Student: The target is the MPN domain of UPF0758 protein HEAR2468 from Herminiimonas arsenicoxydans, and its sequence reads: ALNSPQAVKQYLQLLLSGRAYESFVILFLDVKNRLIVCDEMFRGTLTHTSVYPREIVKAALGHNAASVILAHNHPSGTPEPSAADQTLTQALKQALMLIDVRVLDHFVVAGKQVYSFAEQGQL
The starting binder is a nanobody, with this sequence: QVQLQESGGGLVQAGGSLRLSCAASGTILSDNLNGWYRQAPGKERELVASILDPRNIKYADSVKGRFTISRDNAKNTVYLQMNSLKPEDTAVYYCAVYPFRPPPGSPRYLYWGQGTQVTVSS

A model of the two together, with the target as the first chain:
């Protein structure tokens, strides 16, 4: 169960740590914050033009999600988000607002480190 | 460059109907995510309805069965048909669009109209 930020970080570390490429995943959650599904939405260098907000909106509607957690990894081992990561996060928040789906956090996995946008006041 | 113009608001008695329109320029509504929001005095702005395409529409629970969102692609206009109106529906109604391909050089991904007042008297 993903009932705490630490449980989520551990799950994402297991899922994303050690990958040689960047992957962008979304945890779709129901109204009780239970995991509906974890979908890998993109592989490769993240930009606002390489992640498809239309498909994310469709997926959120299709799963009847109430909220999402965003996550990706940095194979470089640097946990801090790039400017592109920050831009993408804002773009997705705005798209999902129009369907009343809350972005709860965005995590960046870099080796054994996990960065949280929410904990750093960047969400 | 993206402009959204709402119309169709006004004063109506409880149980009545209104149809709101939002005409867009500078973007094509059918290619993008569209929504209607409302804000009553002293309350936060809330989603009323959104449309991605005819198979992907979302309504707030408070309006389901009474309101219908639709889009006329030829007129580049999104509508909100509001039936069985209640005093609780009184608010300024805002049209919104999220362009999946934002205009070059734009600092914004979400655009809003100026709003149109709906007042439902008891």
């Amino acid at each position: 169960a993903l009932n705490s930020p630490q449980a989520v970080k551990q799950y994402l570390q297991l899922l994303l740590s050690g990958r040689a490429y960047e992957s962008f995943v979304i945890l779709f959650l129901d109204v009780k914050n239970r995991l509906i599904v974890c979908d890998e939405m993109f592989r490769g260098t993240l930009t606002h033009t390489s992640v498809y907000p239309r498909e994310i909106v469709k997926a959120a509607l299709g799963h009847n999600a109430a909220s999402v957690i965003l996550a990706h990894n940095h194979p470089s081992g640097t946990p801090e988000p790039s400017a592109a990561d920050q831009t993408l996060t804002q773009a997705l928040k705005q798209a999902l607002m129009l369907i009343d789906v809350r972005v709860l956090d965005h995590f960046v996995v870099a080796g054994k480190q996990v960065y949280s946008f929410a904990e750093q006041g960047q969400l | 460059q993206v402009q959204l113009q709402e119309s169709g608001g006004g004063l109506v008695q409880a149980g009545g109907s209104l149809r709101l329109s939002c005409a867009a320029s500078g973007t094509i509504l059918s290619d993008n995510l569209n929504g209607w929001y409302r804000q009553a005095p002293g309350k936060e702005r809330e989603l009323v309805a959104s449309i991605l395409d005819p198979r992907n529409i979302k309504y707030a629970d408070s309006v389901k069965g009474r309101f219908t969102i639709s889009r006329d692609n030829a007129k580049n206009t999104v509508y909100l048909q509001m039936n069985s109106l209640k005093p609780e529906d009184t608010a300024v109604y805002y049209c919104a669009v999220y362009p999946f391909r934002p205009p070059p050089g734009s600092p914004r991904y979400l655009y809003w109209g100026q709003g149109t007042q709906v007042t439902v008297s008891s």
Where does the binder sit, and how far can I trust what follows?

Tutor: Everything here, structures and binding effects alike, comes from computation; none of it is measured at the bench. Residues are numbered sequentially along each chain, so these aren't standard antibody numbers. The site is mostly helical: P53, R54, V57, K58 and L61 on one stretch, A91 to I99 on another, with V51, D100 and V101 in loops. It is largely greasy, with positive charge at R54 and K58. In the starting design, the binder's L33 in CDR1, L47 in the framework and S50 in CDR2 gather around the target's L98 and I99. In CDR3, Y98 and F100 reach P53, and L110 covers M97 and L98.

Student: Take CDR3 first: Y to D at position 98, with Y to F at position 109. What do the old residues do?

Tutor: Y98 lies against P53, A91, Q94 and A95, and its side chain hydrogen-bonds to the backbone of A91. Y109 only grazes Q94. The double mutant is predicted to bind much worse, so the starting design remains the incumbent. The model finds no placement it trusts, so there are no new contacts to read. A likely reason is that D swaps a broad aromatic ring for a small charged group on a mostly greasy surface.

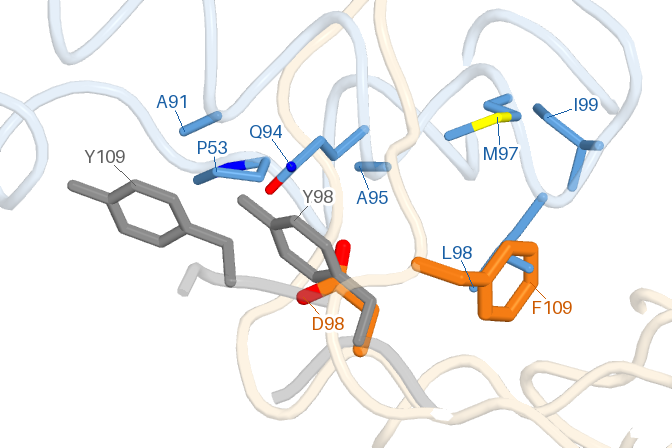
Y98D and Y109F laid onto the earlier design's pose, near P53, A91, Q94 and M97; old side chains are gray, new ones orange and target residues blue. Each close-up shows one of several predicted models, with close polar atoms joined by dashes; the description keeps to bonds found in a majority of the models.

Student: What if position 98 stays uncharged: Y to M there, plus L to Y at position 110?

Tutor: Y98 has the contacts just described, and L110, also in CDR3, packs against Q94, M97 and L98. The modelled interaction gets much weaker, and the incumbent stands. Again the pose is unreliable. M is greasy, but its side chain can't replace Y's hydrogen bond to A91, which may be part of the cost. The change at 110 could matter equally.

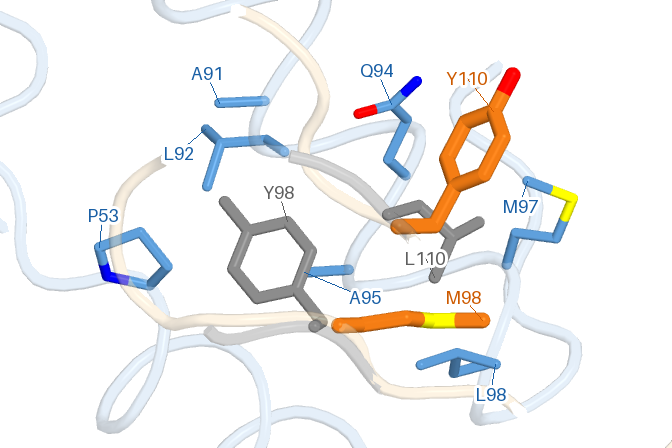
Y98M and L110Y laid onto the earlier design's pose, with P53, A91, Q94, M97 and L98 of the target.

Student: Now CDR2: S to L at position 50, paired with Y to K at position 109.

Tutor: S50 touches L98 and hydrogen-bonds to its backbone, while Y109 just brushes Q94. This pair is predicted to bind better and becomes the incumbent. L50 now rests on I99, and K109 has no steady partner. Y98 gains a hydrogen bond to Q94 and contact with L98, although L33 loses V57 and I99. The gain plausibly reflects a nonpolar side chain replacing a polar one beside I99, but K109 may contribute.

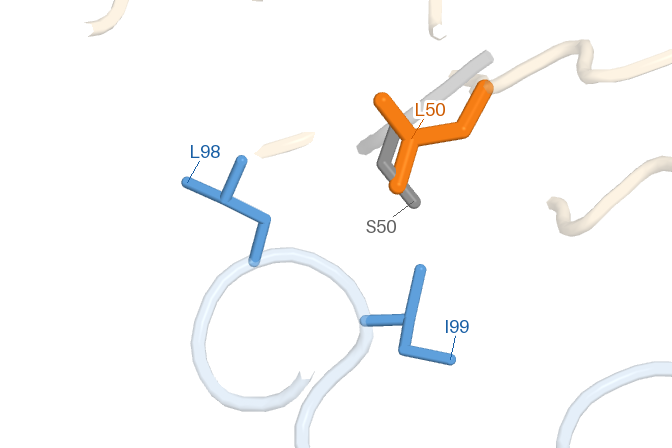
S50L beside L98 and I99 of the target.

Student: With L50 and K109 in place, try Y to F at position 98 and K to Y at position 109.

Tutor: In this incumbent, Y98 packs against Q94, A95 and L98 and hydrogen-bonds to Q94; K109 holds nothing steadily. The double mutation is predicted to diminish binding severely, so it is dropped. The model can't settle the complex. F keeps the ring but lacks the hydroxyl, so losing Y98's hydrogen bonding is a reasonable suspect. The return to Y at 109 clouds the verdict.

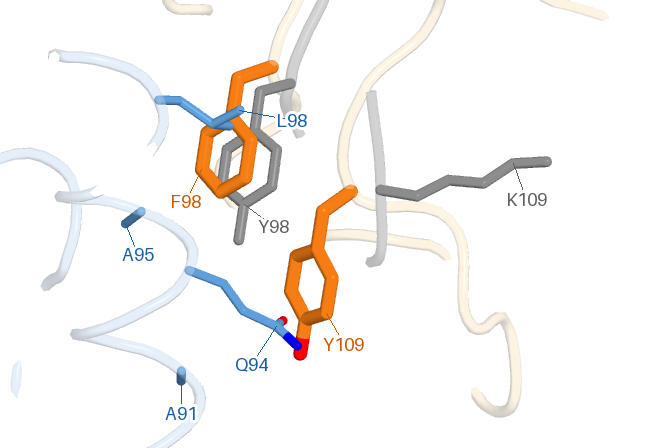
Y98F and K109Y near A91, Q94, A95 and L98 of the target.

Student: Next, two reductions in size: L to A at position 50 and F to L at position 100.

Tutor: L50 sits on I99, and F100 in CDR3 covers P53, R54 and V57. The new design is predicted to bind better and takes over as the incumbent. A50 merely grazes L98 and I99, and L100 keeps P53 and R54. Meanwhile L33 regains V57 and I99 and adds A95. Perhaps the smaller side chain at 50 leaves L33 more room. There are losses too: D31's backbone hydrogen bond to R54, and the contacts of L52 and N56 with L61.

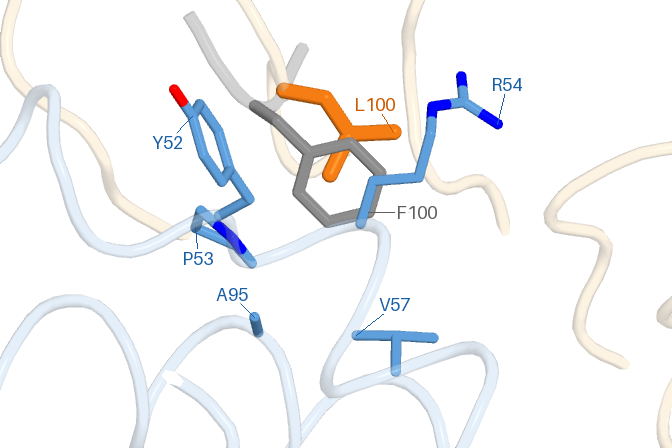
F100L near P53, R54 and V57 of the target.

Student: Then D to M at position 53 and K to R at position 58, both in CDR2?

Tutor: D53 forms a salt bridge with the target's R54. The binder's K58 packs on L61 and hydrogen-bonds to the backbone of I99. Binding is predicted to be far worse, and the incumbent is kept. Yet M53 still touches R54 and the target's K58, and R58 keeps its earlier contacts while adding a hydrogen bond to the backbone of A65. The lost salt bridge is the clearest deficit, since M has no charge to offer R54, but it may not explain so large a drop.

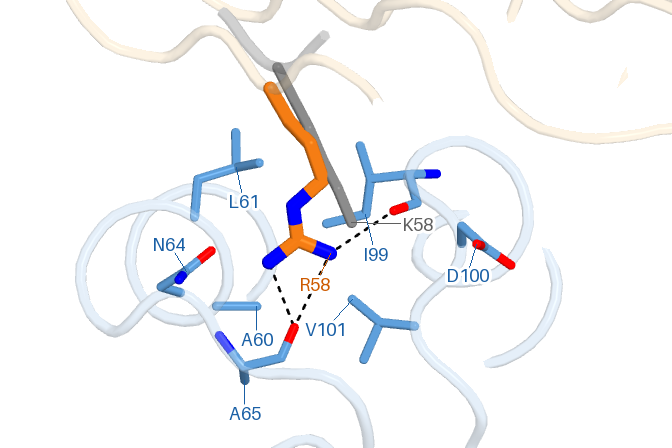
K58R near L61, A65 and I99 of the target.

Student: How about N to V at position 56 in CDR2 and L to H at position 100 in CDR3?

Tutor: N56 barely reaches the target's K58 and L61, while L100 packs on P53 and R54. The modelled interaction gets much weaker, and the incumbent is unchanged. V56 makes the same faint contacts as N56. H100 gives up P53 and touches the target's Y52 and R54 instead. Elsewhere, D53 loses its salt bridge, L33 loses A95 and L52 loses V57, though K109 gains Q94. A more polar side chain at 100 may suit this spot less well than L, but the pair leaves that unproven.

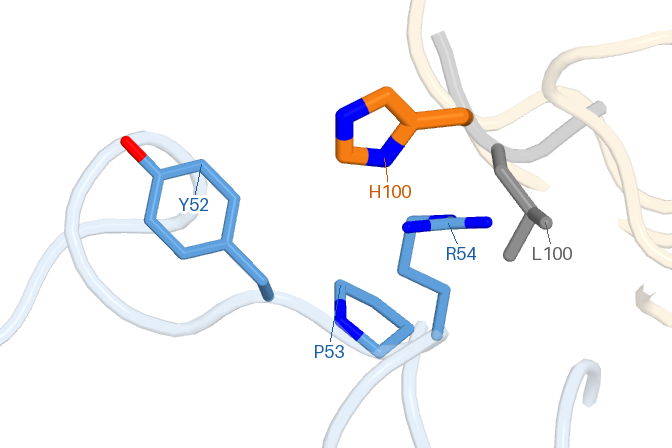
L100H near Y52, P53 and R54 of the target.

Student: Let me ask about L to Y at position 52, with K to H at position 109.

Tutor: L52 in CDR2 packs against R54, V57 and the target's K58; K109 only skims Q94. The pair is predicted to bind much worse and isn't carried forward. No dependable pose emerges. Y is bulkier and more polar than L, which may not suit the space beside V57. H109 could also be involved.

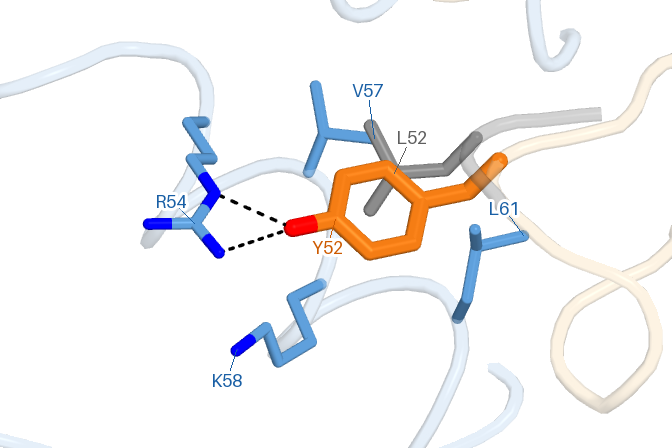
L52Y near R54, V57, K58 and L61 of the target.

Student: Does Y at position 52 fare differently when the partner is L to T at position 110?

Tutor: L52 has the same three contacts. L110 packs on Q94, M97 and L98, and its backbone hydrogen-bonds to Q94. The outcome is again a large predicted loss, leaving the incumbent in place. This time there is a pose to inspect: Y52 keeps R54 and K58 but not V57, and T110 keeps only L98. D53's salt bridge and Y37's hydrogen bond to the backbone of M97 also disappear, while the binder's R101 comes near R54, like charge facing like. T is smaller and more polar than L, so it probably covers the greasy patch less well, but the two mutations can't be separated.

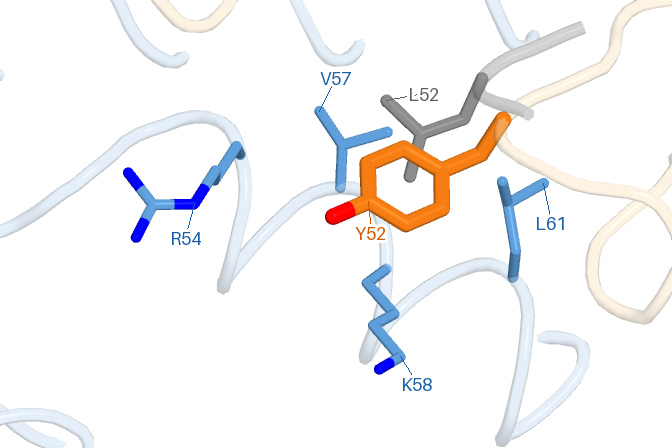
L52Y near R54, V57, K58 and L61 of the target, in the design that also carries L110T.

Student: And L to Y at position 52 with K to F at position 58?

Tutor: L52 is as before, and the binder's K58 packs on L61 and hydrogen-bonds to the backbone of I99. Binding is predicted to fall sharply, so the incumbent holds. The complex has no trustworthy placement. F's side chain can't make K58's hydrogen bond, a likely cost on top of whatever Y52 does.

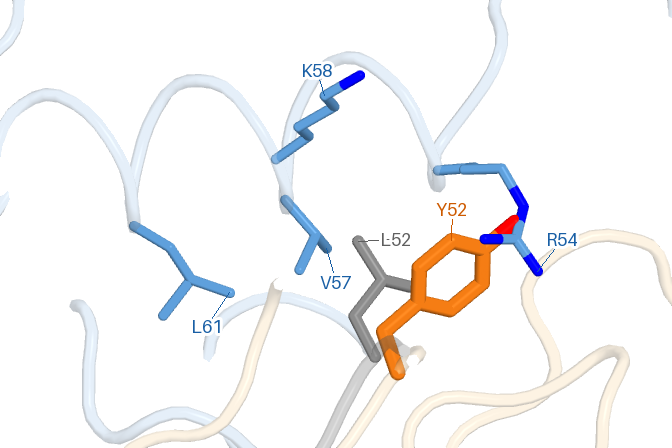
L52Y laid onto the earlier design's pose, near R54, V57, K58 and L61 of the target.

Student: Turn to D to P at position 31 in CDR1 and A to L at position 96 in CDR3.

Tutor: D31 now forms a salt bridge with R54, and A96 packs on L98. The double mutation is predicted to boost binding and becomes the incumbent. P31 has no steady contact, while L96 stays on L98 and W112 in the framework gains M97. Y37 drops a hydrogen bond to the backbone of L98. The larger greasy side chain at 96 may cover L98 better. How P31 contributes, if it does, isn't visible in the contacts.

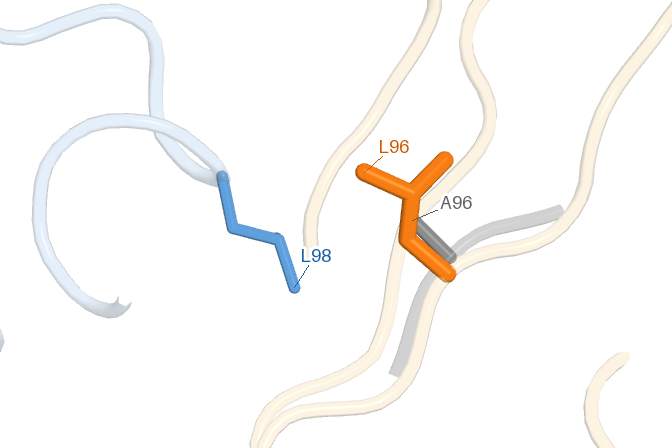
A96L beside L98 of the target.

Student: With P31 and L96 aboard, consider A to S at position 50 and Y to L at position 98.

Tutor: A50 packs on I99. Y98 again covers P53, A91, Q94 and A95, with its hydrogen bond to the backbone of A91. The prediction is much worse binding, and the mutations are discarded. The model has no confidence in where the binder sits. L at 98 is greasy but has neither ring nor hydroxyl, which probably hurts; S50 may add to the damage.

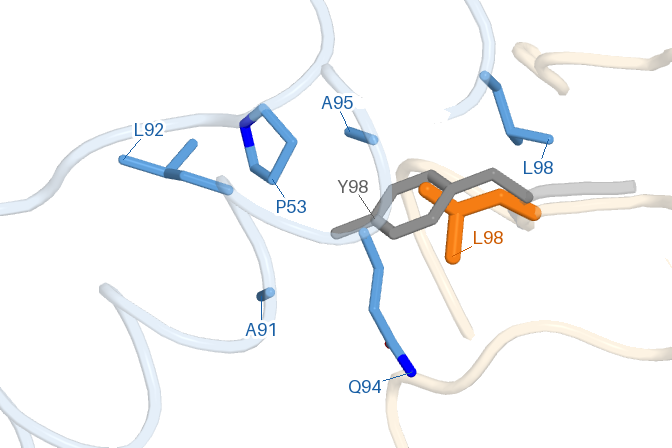
Y98L near P53, A91, Q94, A95 and L98 of the target.

Student: What about L to F at position 33 and L to S at position 110?

Tutor: L33 nestles among V57, A95, L98 and I99. L110 covers Q94, M97 and L98, with its backbone bonded to Q94. The modelled interaction gets far weaker, so the incumbent survives. There is no reliable pose. F may be too bulky for L33's place, and S too small and polar for L110's, but the pair doesn't show which matters more.

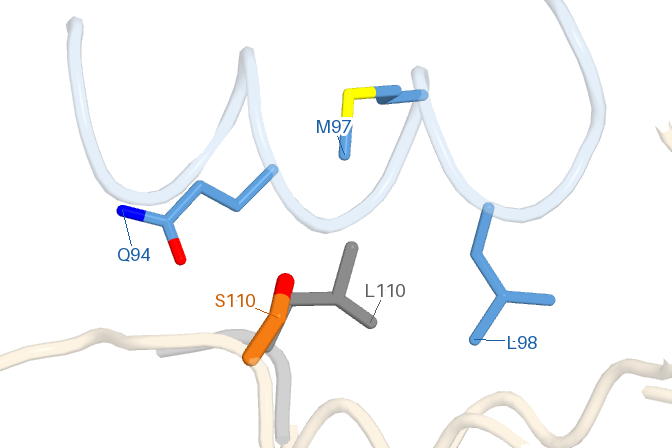
L110S laid onto the earlier design's pose, near Q94, M97 and L98 of the target.

Student: Now L to F at position 52 and Y to E at position 98.

Tutor: L52 lies on R54, V57 and the target's K58, and Y98 holds its usual group around A91. This design is predicted to bind much worse and goes no further. The model can't fix its position. E brings a negative charge and no ring to a spot where Y98 meets mostly uncharged residues, a plausible problem, though F52 may share the blame.

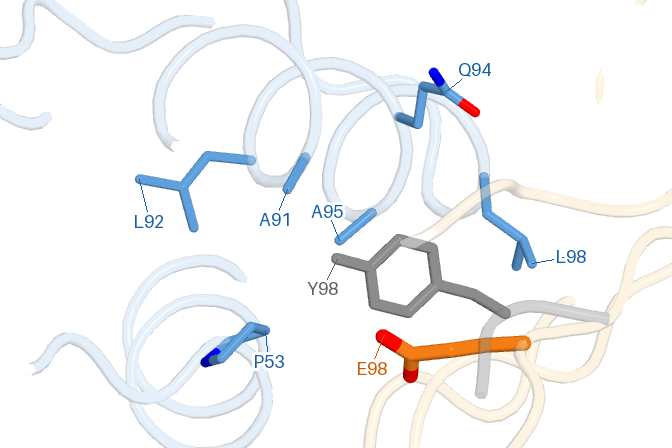
Y98E laid onto the earlier design's pose, near P53, A91, Q94 and A95 of the target.

Student: Position 50 again, A to S, this time with K to Y at position 109?

Tutor: A50 packs on I99, and K109 barely meets Q94. The pair is predicted to diminish binding greatly, and the incumbent remains. Confidence in the pose collapses. Both residues occur together in the starting design, which does have a modelled interface, so the effect seems to depend on the surrounding mutations. The contacts don't explain it further.

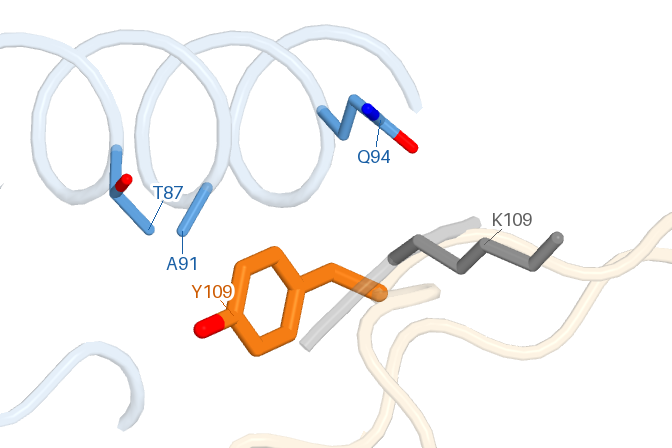
K109Y laid onto the earlier design's pose, near T87, A91 and Q94 of the target.

Student: Then L to S at position 52 and L to R at position 100?

Tutor: L52 keeps its three contacts, and L100 packs on R54. Predicted binding drops heavily, with no change of incumbent. Here too the placement is uncertain. R100 would bring positive charge toward the target's R54, a likely source of repulsion, while S52 gives up most of L's greasy surface.

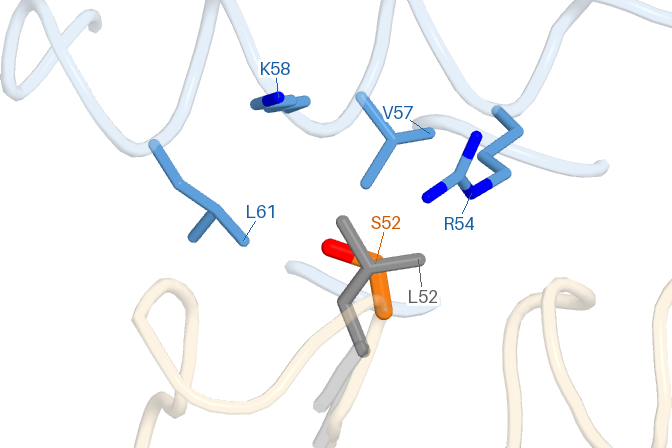
L52S near R54, V57, K58 and L61 of the target.

Student: And L to R at position 52 with L to Y at position 96?

Tutor: L52 touches R54, V57 and the target's K58; L96 packs on L98. The design is predicted to bind far worse, so the incumbent stays. No pose can be relied on. R52 would sit near two positive target residues, which probably counts against it, though Y96 may matter too.

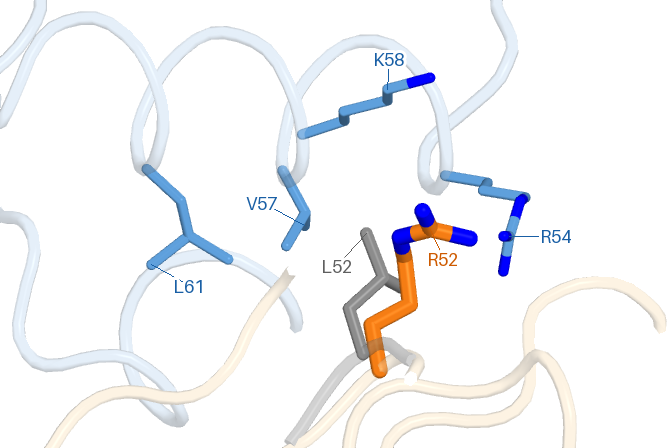
L52R laid onto the earlier design's pose, near R54, V57, K58 and L61 of the target.

Student: So which design comes out on top?

Tutor: The incumbent with P31, A50, L96, L100 and K109, predicted to bind far better than the starting design. Its sequence is: QVQLQESGGGLVQAGGSLRLSCAASGTILSPNLNGWYRQAPGKERELVAAILDPRNIKYADSVKGRFTISRDNAKNTVYLQMNSLKPEDTAVYYCLVYPLRPPPGSPRKLYWGQGTQVTVSS

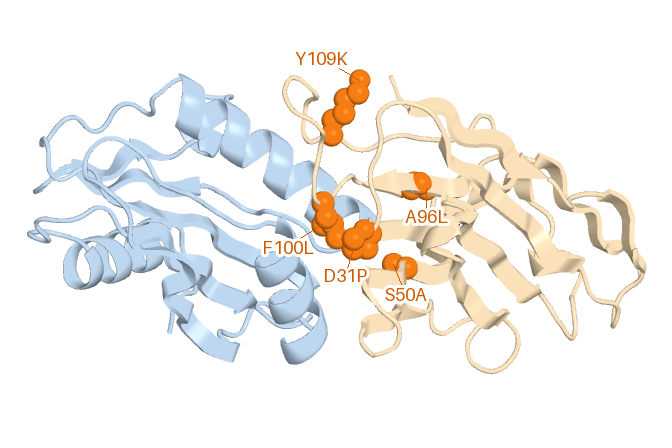
The whole final complex, with the target pale blue, the binder pale orange and the side chains that differ from the start shown as orange spheres.

Student: What does this target want from a binder?

Tutor: The predictions favor greasy side chains of the right size, plus a few well-placed polar groups. Y98 is the most thoroughly probed: D, M, F, L and E all do much worse, which suggests that both ring and hydroxyl matter. L52 is next, with Y, F, S and R all disfavored beside R54, V57 and K58. At 110, L is favored over Y, T and S against M97 and L98, and at 33 L is favored over F.

Student: And the positions that changed?

Tutor: At 50, a small nonpolar A looks best beside I99. At 100, L is preferred to F, H or R, and at 96 L is preferred to A or Y on L98. K109 does well with little contact, and P31's role is unclear. D53 is worth keeping for its salt bridge with R54, and K58 for its hydrogen bond to the backbone of I99. Avoid charge at 98, added positive charge near R54 and K58, and small polar side chains over M97 and L98. Mutations always came in pairs, so each of these lessons is a lean, not a proof.